Target, pyrroline-5-carboxylate reductase from Campylobacterales: MPNLAASVGASMTTLTGDENYKAEAQELLGAIGKTRWLSSEKEIDIATGLAGSGPAYLSLIAEALTDGAVKQGLKRDDAMAIMRGLFGGFGELIQDIHPALLKDGVMSPGGTTAAGYGALEDGNVRSSCMSAIEKAYKRATEL

Starting nanobody: DVQLQASGGGSVQAGGSLRLSCVASQNISIFYFMGWYRQVPGSQRERVALISEVKAQYAGSVEGRFTISRDNAKNSIYLQMNNLKPEDSAVYYCRAFGWGLYWGQGTQVTVSS

The predicted pose of the binder on its target:
Amino acid sequence: MPNLAASVGASMTTLTGDENYKAEAQELLGAIGKTRWLSSEKEIDIATGLAGSGPAYLSLIAEALTDGAVKQGLKRDDAMAIMRGLFGGFGELIQDIHPALLKDGVMSPGGTTAAGYGALEDGNVRSSCMSAIEKAYKRATEL
Amino acid sequence: DVQLQASGGGSVQAGGSLRLSCVASQNISIFYFMGWYRQVPGSQRERVALISEVKAQYAGSVEGRFTISRDNAKNSIYLQMNNLKPEDSAVYYCRAFGWGLYWGQGTQVTVSS
């Protein structure tokens, strides 16, 4: 692909190709911040699955955590407010702190975080997220 | 809501020390992280240090010179700043991450050569 120009901000990837794709990519870069060059159509399709579909995956998690809190007795309005604060704080912290360090930074020995995190591991959340990216990528190659 | 009151700023010569304090209006055990940020005019606030009940983390420019600490009984965090440099001059802000996101009022630190 000659003239490959690609960028990825917080949530977006760019296409490869001629001057028309360059202009579209620059417009998206201006909207979302940091940029990355992607060198192939495969990489662009993978990044599209992550950035384009990611809001749906995160919405599912946000709703599930909210429902989990309600199940334990929290009023839904309160659970929603806490969840929104959580996502806002996480979004700020992840900009320059590795996800593993954020996790370890709140996981005390034998604490509530370790218990809840273990339940997520037992439920195969890691493999589910990896599978979601794979299936979104495969679908993108069919369009 | 939660209020954070930062204090302890002042003027000091290069090589000197200062200790900042941040007192919360509520029990700080509700925050997963608290920290110190700083801002010079015309720039974005930058993270200086972050602390949880597990560990502290620092910006590279202050590592080894600054120490963040936490006292749950006093609902406070602190920033011990040693070997201060003119480039450490800024307004320092307390930040809390928990059920909500909160900023304290700034406290000015001025380091003269």

The site was a mostly helical surface running from target Gly85 to Ser108. It combined hydrophobic side chains (Leu86, Phe90, Leu93, Ile97, Leu101, Leu102, Val106), glycines at 85, 89 and 105, and the acids Glu92, Asp96 and Asp104. At the start, binder Phe33 and Phe97 lay against target Leu93, while binder Arg95 and Arg47 formed salt bridges with target Glu92 and Asp96, respectively. Numbering is sequential along each chain, with no antibody scheme applied. None of these nanobodies was made or assayed; all structures and binding effects were computed.

Round 1 changed binder phenylalanine 97 to tryptophan, and predicted binding was much weaker. This CDR3 phenylalanine had rested on target Gly89, Glu92 and Leu93. The variant could not be placed reliably, perhaps because the larger ring did not fit against the helix.

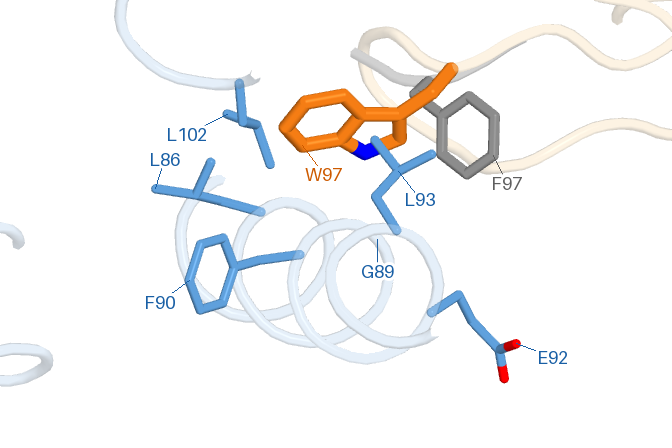
Phenylalanine 97 to tryptophan, with the old side chain gray, the new one orange, and target residues including Gly89, Glu92 and Leu93 blue. The close-ups each come from a single predicted structure, whose polar contacts are dashed; the text counts only contacts that most of the models share.

Round 2 paired valine 54 to phenylalanine with leucine 101 to phenylalanine, which was computed to be highly unfavorable. Binder Val54 had touched target Gly105, Val106 and Ser108, and binder Leu101 had covered target Gly88 and Gly89. No dependable complex emerged; either ring may have crowded a close approach to the target backbone.

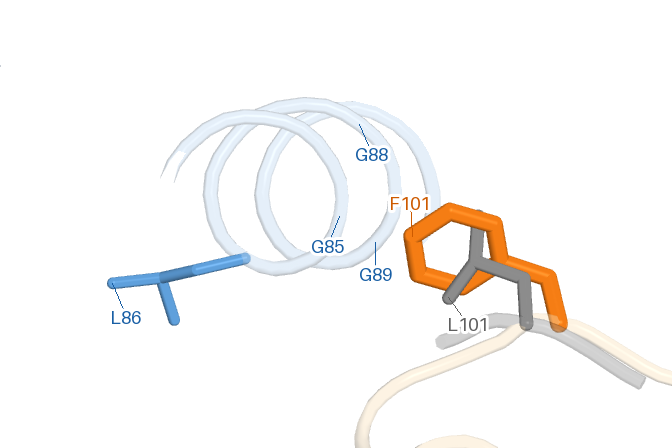
Binder leucine 101 to phenylalanine, beside target Gly85, Leu86, Gly88 and Gly89.

In round 3, arginine 95 to valine and tryptophan 99 to phenylalanine were predicted to impair binding severely. Binder Arg95 had paired with target Glu92, and Trp99 had leaned on target Ile82. The binding mode became uncertain, plausibly through loss of the salt bridge, though this round did not separate the replacements.

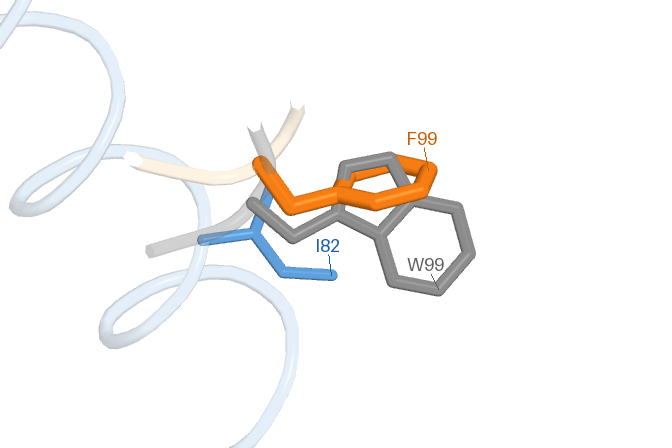
Tryptophan 99 to phenylalanine, next to target Ile82.

Round 4 took tyrosine 32 to lysine and glycine 98 to leucine, and predicted affinity was far lower. Binder Tyr32 had only grazed target Val106, and Gly98 target Gly85 and Leu86. With no trustworthy structure, a charge near hydrophobic surface and new bulk in CDR3 were both possible causes. The starting design remained the baseline.

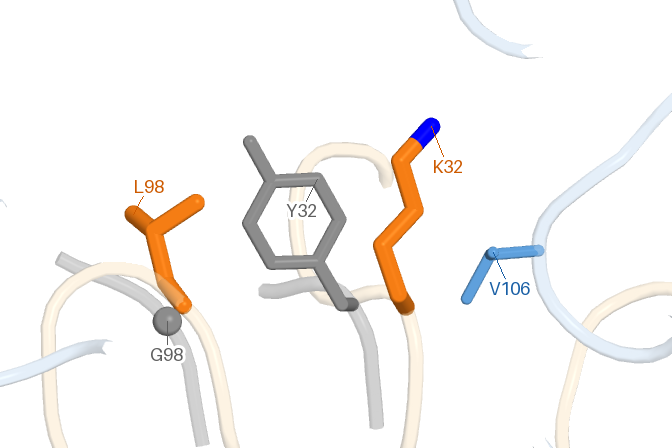
Tyrosine 32 to lysine and glycine 98 to leucine, with target Val106.

Round 5 changed lysine 55 to isoleucine and glutamine 57 to aspartate in CDR2, and predicted binding was stronger. Both original residues had made only marginal contact. Binder Ile55 now settled on target Leu101 and Gly105, and Asp57 met target Ile97, while binder Tyr32 reached target Leu93. Isoleucine probably suited that nonpolar patch better than lysine, but the gain belonged to the pair, and both entered the baseline.

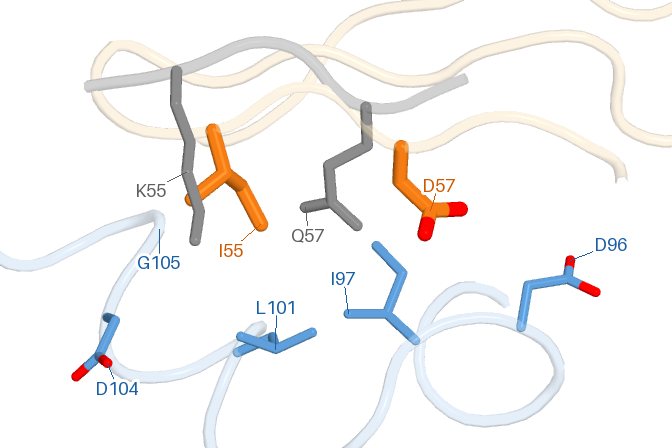
Lysine 55 to isoleucine and glutamine 57 to aspartate, near target Ile97, Leu101, Asp104 and Gly105.

Tyrosine 32 to tryptophan, in round 6, was predicted to be beneficial. Where the CDR1 tyrosine had touched target Leu93, the tryptophan spanned target Leu86, Gly89 and Val106, its broader ring apparently covering more hydrophobic surface. At target Asp96, binder Tyr37 gained a hydrogen bond as Arg47 lost its salt bridge. Trp32 was carried forward.

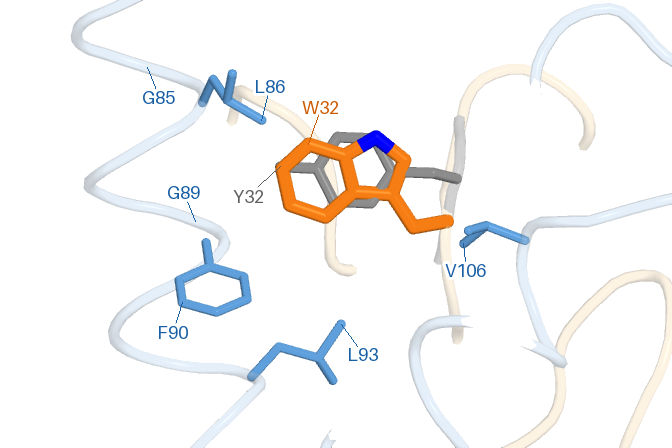
Tyrosine 32 to tryptophan, among target Leu86, Gly89, Phe90, Leu93 and Val106.

Round 7 changed phenylalanine 97 to leucine, and predicted affinity was lower. Leucine kept the contact with target Leu93 but lost the one with Glu92, suggesting that the flat ring covered this part of the helix better. The baseline kept Phe97.

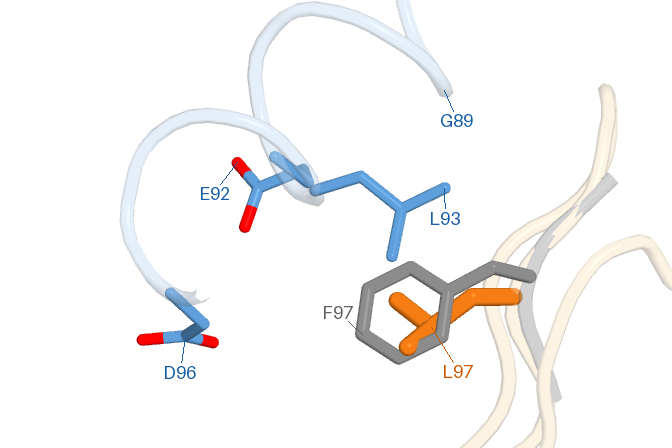
Phenylalanine 97 to leucine, facing target Gly89, Glu92, Leu93 and Asp96.

In round 8, glutamate 53 to aspartate with glycine 98 to threonine was computed to be unfavorable. Before and after, binder position 53 merely brushed target Gly105, and position 98 target Gly85 and Gly89. Binder Leu101 slipped off target Gly89, but the contacts offered no clear explanation.

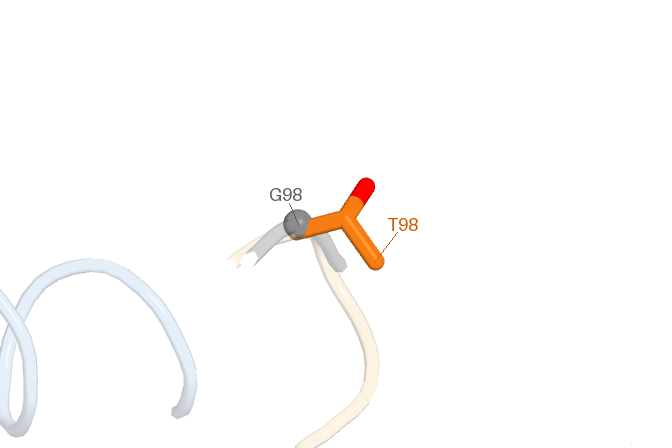
Glycine 98 to threonine, with no target residue near enough to be drawn.

Round 9 combined leucine 50 to glycine and serine 52 to arginine, and predicted binding was weaker. Binder position 50 gave up its packing against target Asp96 and Ile97. Binder Ser52 had hydrogen-bonded to the target backbone at Gly105, whereas Arg52 did so at Leu101 and Leu102. The nanobody shifted, and its Phe33 left target Ile97 and Leu102, so the new polar contacts seemingly did not repay the lost packing.

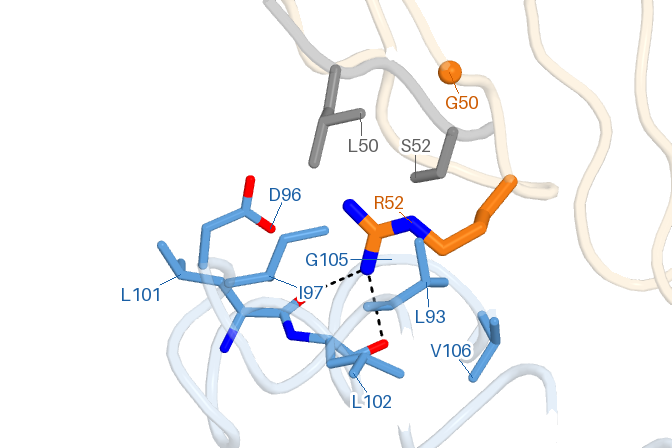
Serine 52 to arginine and leucine 50 to glycine, with target Asp96, Ile97, Leu101, Leu102 and Gly105.

Aspartate 57 to leucine and phenylalanine 97 to valine, in round 10, were predicted to be deleterious. Binder Leu57 rested on target Ile97, which the aspartate only skimmed in this baseline. Binder Val97 touched target Gly89 and Leu93 but lost Glu92. That echoed round 7, although either replacement could have been responsible.

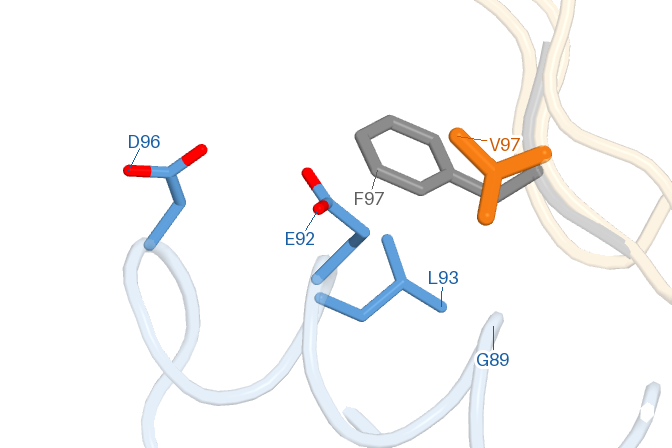
Phenylalanine 97 to valine, opposite target Gly89, Glu92, Leu93 and Asp96.

Round 11 tried tryptophan 99 to phenylalanine alone, which was predicted to be neutral. The phenylalanine added target Ile82 and Leu86 to the existing Gly85 contact without evident benefit, and it was not kept. This pointed toward the loss of binder Arg95 as the trouble in round 3, albeit on a different baseline.

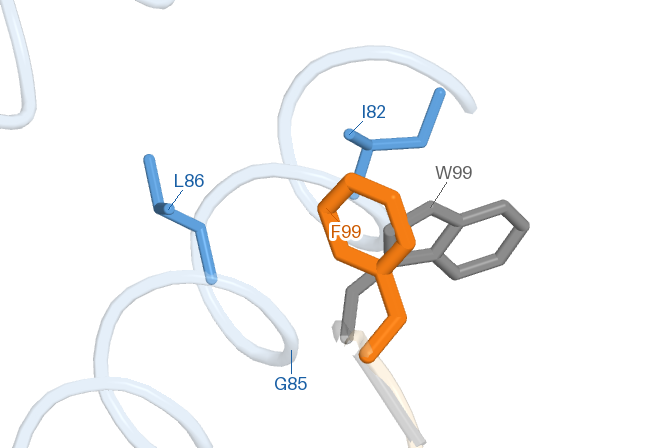
Tryptophan 99 to phenylalanine, alongside target Ile82, Gly85 and Leu86.

Round 12 changed phenylalanine 33 to isoleucine and arginine 95 to serine, and predicted affinity was much lower. Binder Phe33 had sat among target Leu93, Ile97, Leu102 and Gly105, and Arg95 had bridged to target Glu92. No convincing bound arrangement remained, presumably because the ring, the charge or both had anchored it.

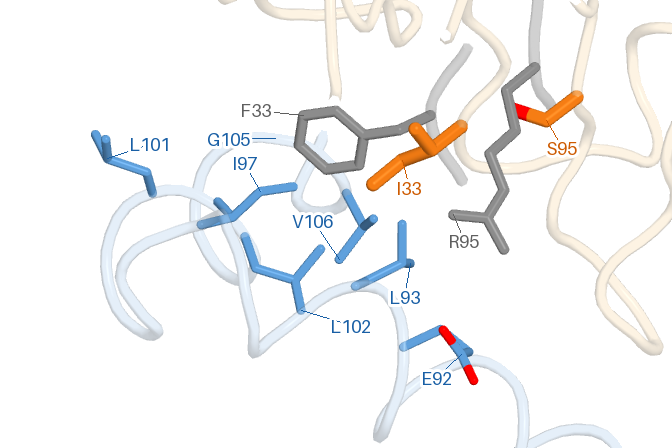
Phenylalanine 33 to isoleucine and arginine 95 to serine, with target Glu92, Leu93, Ile97, Leu102 and Gly105.

In round 13, tryptophan 99 to serine and leucine 101 to serine were predicted to improve binding. Binder Ser99 still touched target Gly85, while Ser101 traded packing against target Gly89 and Glu92 for a hydrogen bond to Glu92. Binder Trp32 also gained target Phe90 and Leu93, and Arg95 added a salt bridge to target Asp96. A slimmer, more polar CDR3 may have let its neighbors seat better. Both serines joined the baseline.

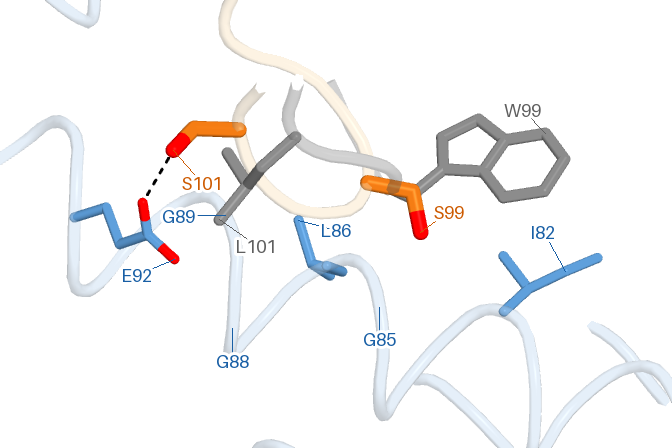
Binder tryptophan 99 to serine and leucine 101 to serine, near target Gly85, Gly89 and Glu92.

Round 14 took isoleucine 55 to glutamate, which was computed to be strongly unfavorable. The glutamate still lay on target Leu101 and Gly105 and even hydrogen-bonded to the Gly105 backbone, but it brought a negative charge close to target Asp104. Repulsion and the cost of partly burying a carboxylate likely outweighed that bond.

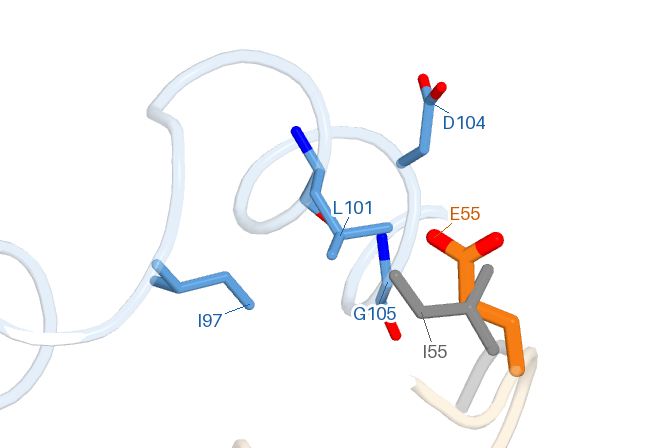
Isoleucine 55 to glutamate, beside target Ile97, Leu101, Asp104 and Gly105.

With phenylalanine 97 to tyrosine in round 15, predicted binding was weaker. The ring stayed on target Glu92 and Leu93, and a hydrogen bond to target Asp96 appeared. These contacts did not explain the decline, though stripping water from the hydroxyl may have cost more than the bond returned.

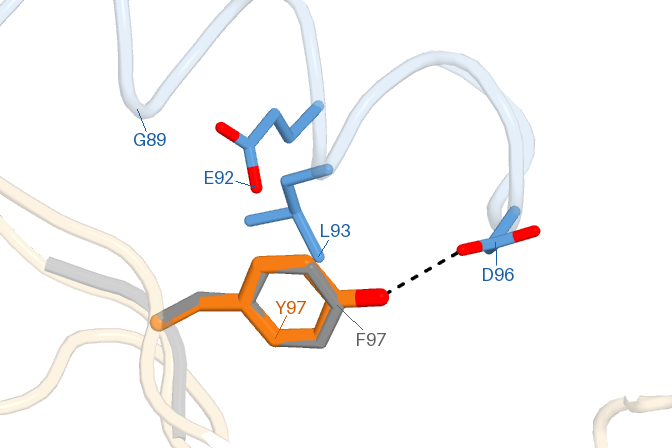
Phenylalanine 97 to tyrosine, with target Gly89, Glu92, Leu93 and Asp96.

Round 16 changed phenylalanine 33 to leucine, a replacement predicted to be highly deleterious. The ring had joined target Leu93 and Ile97 on one side with Leu102 and Gly105 on the other, and without it the nanobody had no reliable placement. Hydrophobicity alone appeared insufficient here; the ring's size and shape probably mattered.

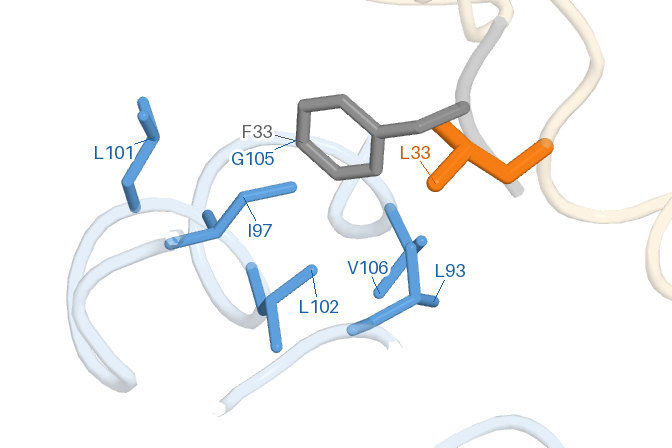
Phenylalanine 33 to leucine, amid target Leu93, Ile97, Leu102 and Gly105.

In round 17, aspartate 57 to glycine left predicted affinity far lower. The aspartate had only lightly touched target Ile97 and Leu101, glycine made no consistent contact, and binder Leu50 lost target Asp96. Such small changes did not account for so large a drop, though glycine may have loosened CDR2. The baseline kept Asp57.

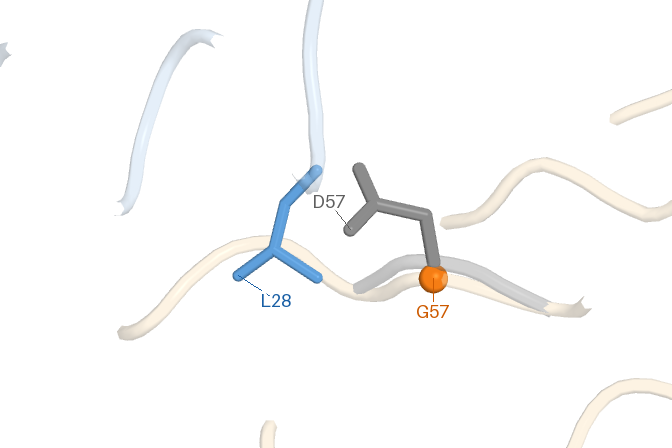
Aspartate 57 to glycine, with the old binder laid onto the new pose and target Leu28 drawn.

The best design overall was the baseline from round 13: DVQLQASGGGSVQAGGSLRLSCVASQNISIFWFMGWYRQVPGSQRERVALISEVIADYAGSVEGRFTISRDNAKNSIYLQMNNLKPEDSAVYYCRAFGSGSYWGQGTQVTVSS

It carried Trp32, Ile55, Asp57, Ser99 and Ser101. Its predicted binding was much stronger than that of the starting nanobody, and its interface was modelled with confidence.

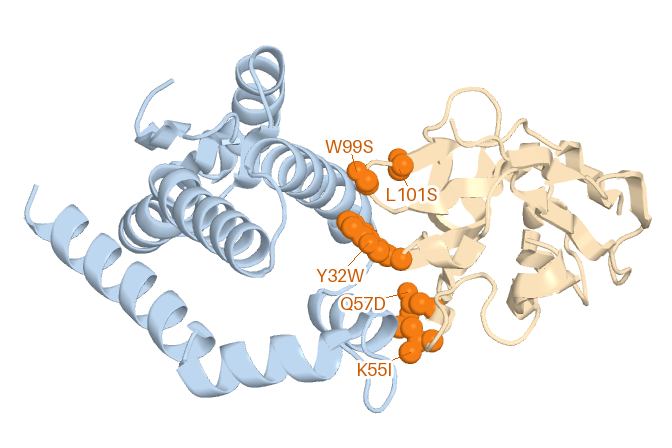
The whole final complex, with the target pale blue, the binder pale orange, and side chains that differ from the start as orange spheres.

Overall, the predictions favored an aromatic core around target Leu93, with tryptophan at binder position 32 and phenylalanine at 33 and 97. Beside it, they favored positive or hydrogen-bonding partners for target Glu92 and Asp96, supplied by binder Arg95, Tyr37, Arg47 and Ser101. In CDR2, the preferred design used Leu50 and Ile55 to cover target Ile97 and Leu101, used Ser52 to bond to the target Gly105 backbone, and retained Asp57 despite its sparse contacts. Small polar residues were favored as a pair at binder positions 99 and 101.

The predictions argued against shrinking binder Phe33, exchanging Phe97 for a larger, smaller or more polar residue, placing an acid at binder position 55 near target Asp104, and putting glycine at binder position 57. Removing binder Arg95 also looked costly, although it was only tried alongside other replacements. An added hydrogen bond or extra packing did not by itself mean stronger predicted binding.